The target is a periplasmic molybdate-binding protein from Gammaproteobacteria, possibly one domain of it, which supplies molybdate to an ABC transporter. The binder is a 64-residue minibinder with two helices.

Target sequence: MNTRQPAIKIFAAGSLNTTMTQIKSQLEQLTQRSITFTFGPAGLLCKNIQSGMDCDLFLSANMAHPQHLQSITTMKNIMPFCHNSLCLTIARRHYQPHKTWLDYISNPTLLLATSTPNCDPSGDYTWQLFDKIAQYNKPLSDHLKKAALPLVGGVNTLTVPTGYTAASFLIQHHNIDIFIGYSHYQSILTSDPELIVIPIPVQDNILATYGLAYNDDVALPIVNYLLSTSGQHCLQQAGFNSIHQTME

Starting binder: MEDNEKEIKDLLILLILLARRLFKIMEENDKDGDDDDDDSDDELRALIIKFIRLFKRFIKAIEQ

Co-folded model of the target and the binder:
Amino acid sequence: MNTRQPAIKIFAAGSLNTTMTQIKSQLEQLTQRSITFTFGPAGLLCKNIQSGMDCDLFLSANMAHPQHLQSITTMKNIMPFCHNSLCLTIARRHYQPHKTWLDYISNPTLLLATSTPNCDPSGDYTWQLFDKIAQYNKPLSDHLKKAALPLVGGVNTLTVPTGYTAASFLIQHHNIDIFIGYSHYQSILTSDPELIVIPIPVQDNILATYGLAYNDDVALPIVNYLLSTSGQHCLQQAGFNSIHQTME
Amino acid sequence: MEDNEKEIKDLLILLILLARRLFKIMEENDKDGDDDDDDSDDELRALIIKFIRLFKRFIKAIEQ
């Protein structure tokens, strides 16, 4: 590793934290430079880049933030690099094998938590899911938009402690009954005996397309790795879907 | 201690959001003038129970 060069600065959506941390050494070997990660809600990171914070590579949970940066900054190179989707996590005590995901979110006695729309892409995708529900059950969609508690992912929301997912923290510690969040967490969530993951059927779900943005050739080896067979395999092992999968 | 301060802050955020939802349900019931909606009554009862449980935790936390 060449310690005389400045570190490559990567801003990444929080949902990528574990994956990027696990491959950090591989990326440092590949680039022969140290790497620093700044993780957080992608909308906040996007605003920091706009305000002039130094960033060589931005990894977002949507394409909208890279497209925005492309239009107003020097980060002109954008592309998708993986996909995600949504699932429900519920407290095990509520599980009944004959009930569908719609049965759980239709029950107004169960507290539903989400991430924060207009701050965190997970929240935006959740509201898009509610919009899709409106196509066949407008009253349910209207109820969900009013009843959902956007407890994480915003400026003045709860901070998830180290070692927890948002779902595990809210359900186990704060008496939340249901959390809508990213499917890539499924393996970690299913390992918890107090939680049950309820899949959302593909036709009802949201395709979350993760996008990247960069300006300078310094980021290019990392971008090429993420798009390579090896990089895509690492993303799939972390629970994301390949950019080559057609899940729409 | 820092864990207790976080607990107090988290519980305040939760209590405020639940209170806003409770207030919204009561406001909607007043406008409709119909109190026979079983789903609305079930939601209100569930929220009150959750609010009381969280409020007890909050009081315990500030007494520490």

The site is mostly loop, including P108, T109, L111, L149 to L151, N156 to T159, H174 and N175, with helical residues such as K146, A147 and H173 alongside. Residues numbered above 64 are the target's, and all others are the binder's. All structures are computed, and the effect of each swap is inferred from them rather than measured. Each step is compared with the reference, the best design up to that point.

## Step 1: positions 11 and 18

Swapping L to E at position 11 and L to Q at position 18 is computed to be strongly unfavorable. In the first helix, L18 lies against the target's L111 and L11 grazes H174, but the variant has no reliable placement. Losing hydrophobic surface is a plausible cause.

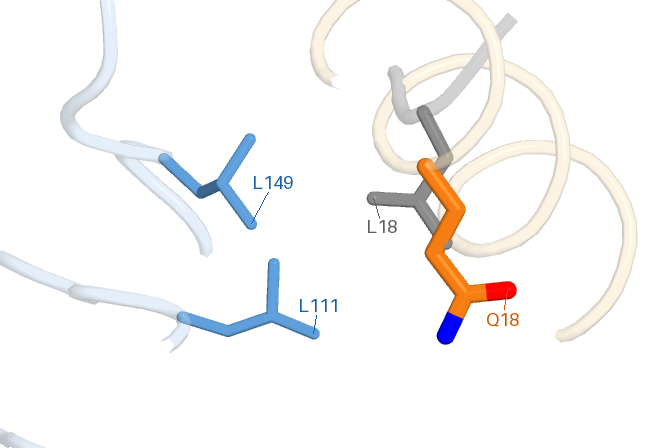
L to Q at position 18 with target L111 and L149, the old side chain in gray, the new in orange and the target's residues in blue. Only one of the repeated predictions is pictured each time, with dashes for its possible hydrogen bonds; a bond that most other predictions lack is treated as absent in the text.

## Step 2: positions 6 and 42

With K to Q at position 6 and D to T at position 42, predicted binding is greatly reduced. K6 hydrogen-bonds to the T159 backbone, while D42, in the second helix, only brushes T109. The variant cannot be docked with confidence, leaving the cause unresolved.

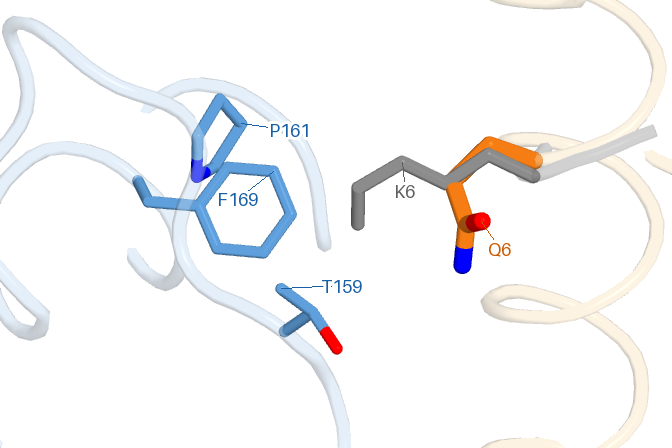
K to Q at position 6 with target T159, P161 and F169.

## Step 3: positions 42 and 53

The predicted effect of D to L at position 42 and R to K at position 53 is positive. L42 lightly meets P108 as well as T109, K53 reaches N175 where R53 had no stable partner, and D39 settles against P108. Leucine may suit the nonpolar proline ring better than aspartate does. Both swaps enter the reference.

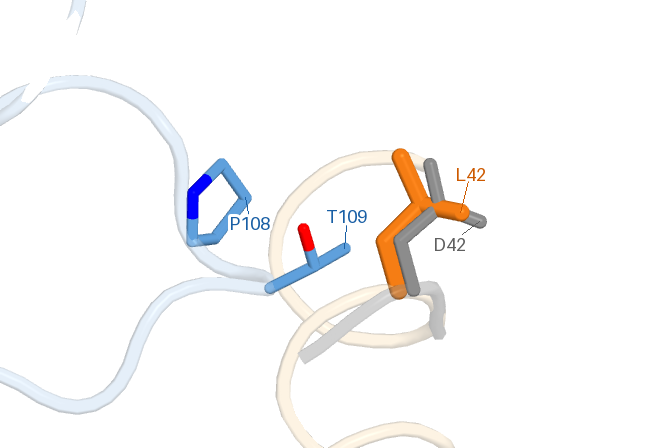
D to L at position 42 with target P108 and T109.

## Step 4: positions 14, 17 and 47

Predicted binding is improved by L to V at position 14, L to I at position 17 and L to H at position 47. V14 trades L151 for L158 and keeps H174, I17 adds L149 to its L151 contact, and H47 sits more firmly against L111. R21 also gains L149, while D39 leaves P108. The beta-branched side chains may fit these target leucines better, although no swap is tested alone. All three are kept.

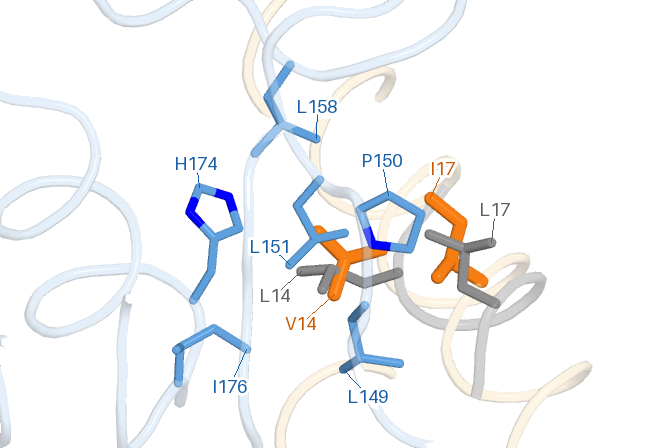
L to V at position 14 and L to I at position 17 with target L149, L151, L158 and H174.

## Step 5: positions 21, 50 and 54

Together, R to F at position 21, K to E at position 50 and L to Y at position 54 have a strongly negative predicted effect. F21 keeps the arginine's partners and Y54 adds hydrogen bonds to H174. However, position 50 loses its salt bridge to D177, V14 loses H174 and I17 loses L149. The bulky tyrosine may displace V14, and glutamate may be unwelcome near the acidic D177.

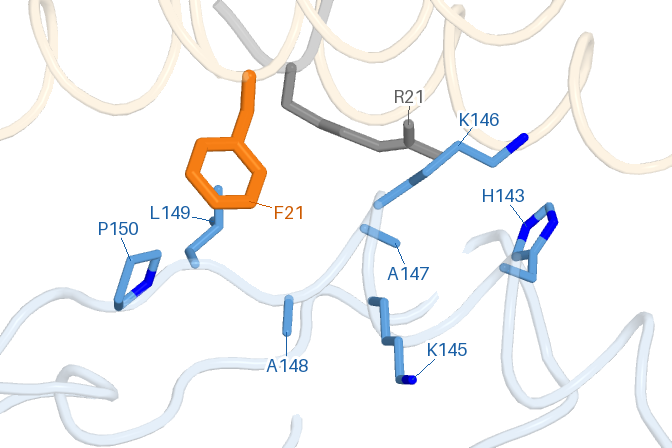
R to F at position 21 with target K146, A147 and L149.

## Step 6: positions 24 and 54

Changing K to A at position 24 and L to T at position 54 is computed to be favorable. Position 24 has no lasting contact in either form, and T54 gives up the leucine's contacts with H174 and N175. The gain may be indirect, since D39 returns to P108 and L42 closes on T109. This design becomes the reference.

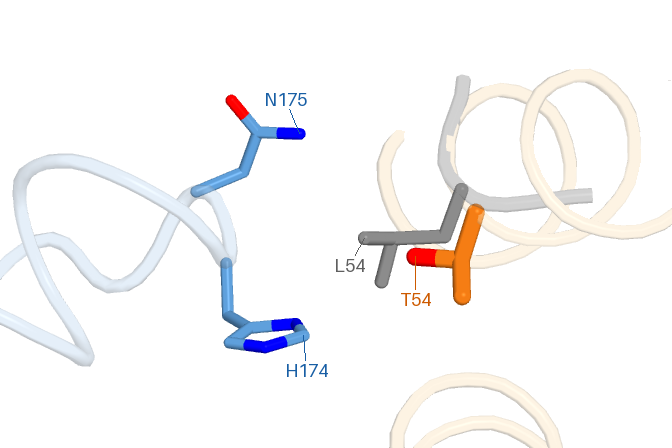
L to T at position 54 with target H174 and N175.

## Step 7: positions 11 and 28

With L to V at position 11 and E to D at position 28, the predicted effect is strongly negative. D28 forms a salt bridge with K146, which E28 only skims, but V11 no longer reaches H174. V14 also loses H174, and D39 and L42 lose P108 and T109 respectively. These losses apparently outweigh the new charge pair.

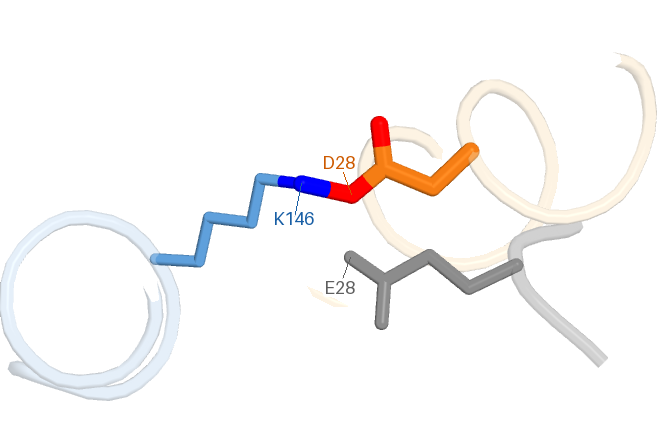
E to D at position 28 with target K146.

## Step 8: positions 17 and 57

After I to K at position 17 and R to Y at position 57, predicted binding is essentially unchanged. K17 holds L151 and exchanges L149 for P150, probably through its aliphatic stem. Y57 loses the hydrogen bond to the H173 backbone, perhaps offset by a new one between T54 and N175. The reference stands.

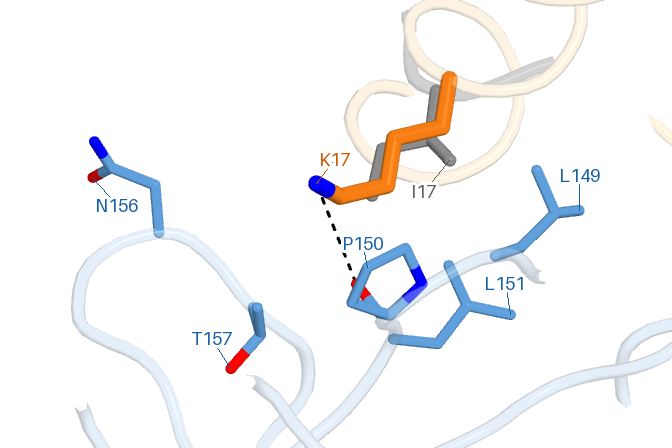
I to K at position 17 with target L149, P150 and L151.

## Step 9: positions 46 and 50

Swapping A to E at position 46 and K to E at position 50 is computed to be unfavorable. A46 rests on T109 and K50 engages L111, N175 and D177, but the binder now adopts a different pose in which neither glutamate holds the target. Repulsion from D177 may contribute.

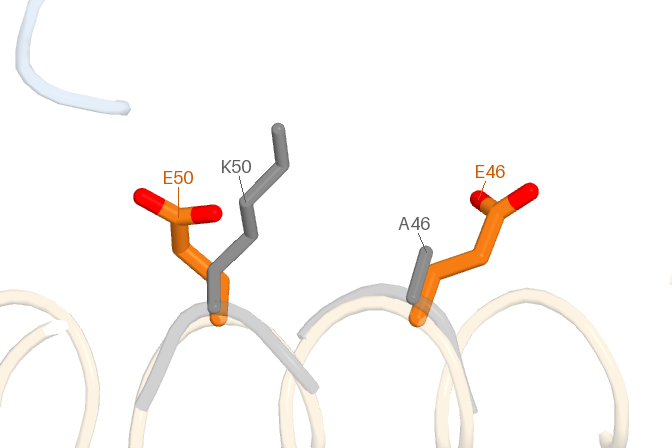
K to E at position 50 and A to E at position 46, with the old binder laid onto the new pose and no target residue close enough to draw.

## Step 10: positions 17, 46 and 57

The combination of I to A at position 17, A to L at position 46 and R to N at position 57 is computed to be about neutral. A17 only grazes L149 and L151, and N57 lacks the bond to H173. In possible compensation, L46 extends from T109 to L110 and L111, and V14 picks up L151. None is carried forward.

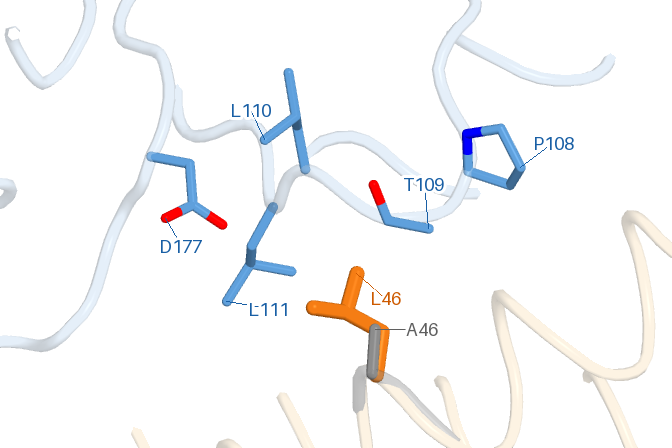
A to L at position 46 with target T109, L110 and L111.

## Step 11: positions 10 and 42

D to N at position 10 with L to E at position 42 leaves predicted binding roughly unchanged. N10 stays against L158 and hydrogen-bonds to the T159 backbone as K6 lets go, so one donor seems to stand in for another. E42 loses P108 with no evident net cost. The reference is retained.

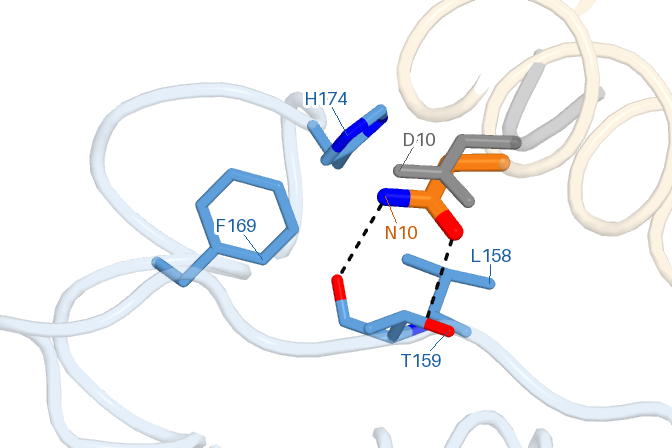
D to N at position 10 with target L158 and T159.

## Step 12: positions 6 and 11

Predicted binding is reduced by K to L at position 6 and L to Q at position 11. The leucine side chain cannot donate a hydrogen bond, and this time nothing replaces the link to T159. Q11 brushes H174 as L11 does, but V14 loses that histidine and K50 loses its salt bridge.

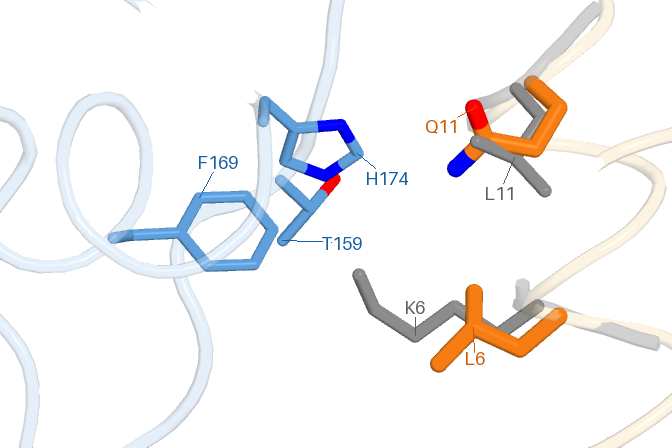
K to L at position 6 and L to Q at position 11 with target T159, F169 and H174.

## Step 13: positions 13, 39 and 46

For I to N at position 13, D to Y at position 39 and A to L at position 46, the predicted effect is strongly negative. No dependable pose emerges. Because L46 is tolerated in step 10, the likelier causes are a polar residue replacing I13 against T157 and L158, or a bulky ring replacing D39 beside P108.

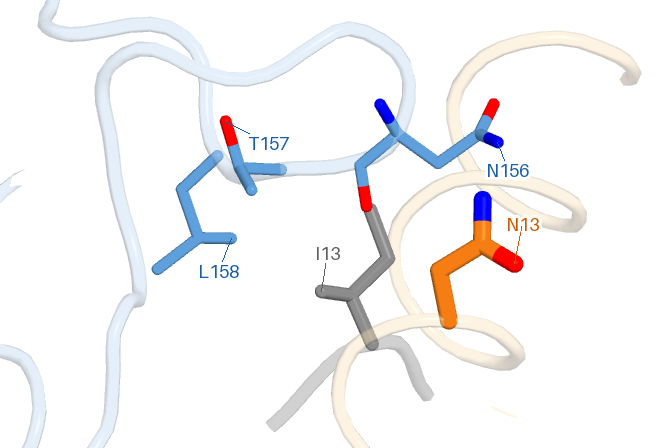
I to N at position 13 with target N156, T157 and L158.

## Step 14: positions 11, 42 and 43

Swapping L to H at position 11, L to W at position 42 and E to K at position 43 greatly reduces predicted binding. H11 and W42 keep their predecessors' partners, while K43 leans on P108 and leaves H143 and A147. R21 shifts from K146 and A147 toward A148 and P150, and V14 again loses H174, suggesting that the first helix sits less well.

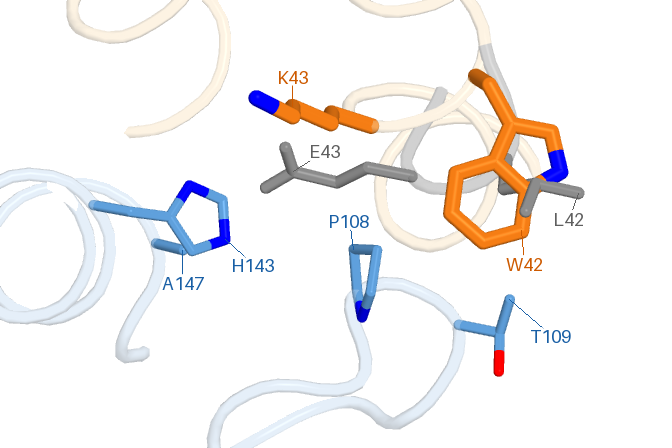
L to W at position 42 and E to K at position 43 with target P108, T109, H143 and A147.

## Step 15: positions 36 and 50

With D to M at position 36 and K to A at position 50, predicted binding is improved. Position 36, in the binder's loop, stays clear of the target. A50 gives up the D177 salt bridge and the hydrogen bond to N175, but removes a positive charge near R93, and K53 regains N175. A small neutral residue may suit a spot flanked by both charges better than lysine or glutamate. Both swaps join the reference.

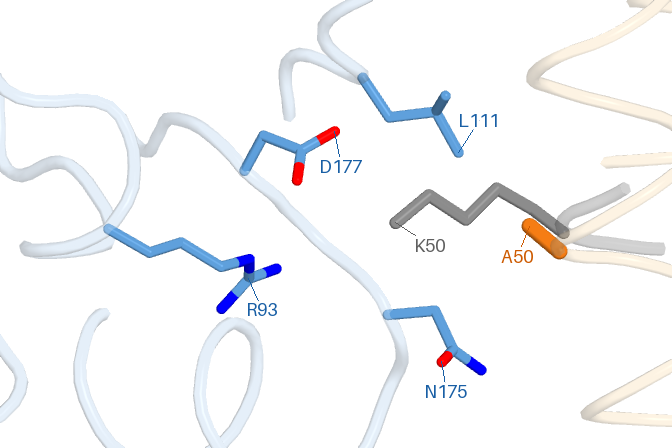
K to A at position 50 with target R93, L111, N175 and D177.

## Step 16: positions 39, 43 and 46

Changing D to E at position 39, E to H at position 43 and A to N at position 46 is computed to be unfavorable. E39 keeps P108, H43 hydrogen-bonds to H143, and N46 bonds to the backbone of P108 and T109. K6 lies less closely against T159, but the contacts do not clearly explain the decline.

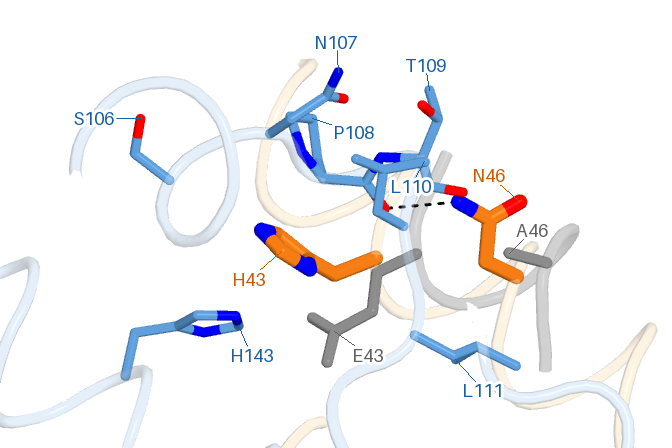
A to N at position 46 and E to H at position 43 with target P108, T109 and H143.

## Step 17: positions 6, 42 and 57

The predicted effect of K to Y at position 6, L to F at position 42 and R to Y at position 57 is strongly negative. Y6 abandons T159 for H173 and H174, F42 loses P108, and Y57 leaves the target. Since Y57 is tolerated in step 8, the other two aromatics are the likelier cause.

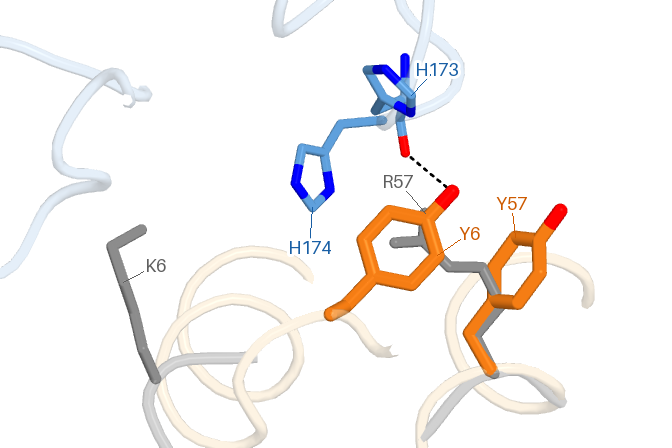
K to Y at position 6 and R to Y at position 57 with target H173 and H174, the old binder laid onto the new pose.

## The best design and the target's preferences

The best design comes from step 15 and carries the swaps of steps 3, 4, 6 and 15. Its predicted binding is greatly improved over the start, and its interface is modelled with confidence.

Final binder: MEDNEKEIKDLLIVLIILARRLFAIMEENDKDGDDMDDDSDLELRAHIIAFIKTFKRFIKAIEQ

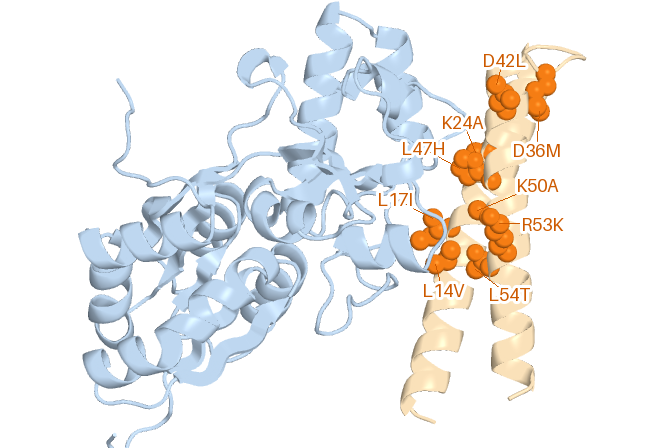
The final complex, with the target in pale blue, the binder in pale orange and the side chains that differ from the start as orange spheres.

Because every step combines swaps, preferences at single positions are inferences. On the first helix, the predictions favor aliphatic residues at positions 13, 14 and 17 against the target's L149 to L151, N156 to L158 and H174, with position 17 the most tolerant. They also favor a hydrogen-bond donor to the T159 backbone, supplied by K6 or possibly N10, and the long R21 side chain along K146, A147 and L149. L11 is best kept despite its slight contact, as every design replacing it fares worse.

On the second helix, the predictions favor D39, L42 and a nonpolar residue at position 46 against P108 and T109, with H47 on L111, K53 at N175 and small neutral residues at positions 50 and 54. R57 bonds to the H173 backbone but appears replaceable. The predictions argue against large aromatics at positions 6, 39, 42 and 54, glutamate at position 50, and polar residues at positions 13, 18 and 46. Added hydrogen bonds and salt bridges do not reliably help, and every design that loses the contact between V14 and H174 is predicted to bind less well.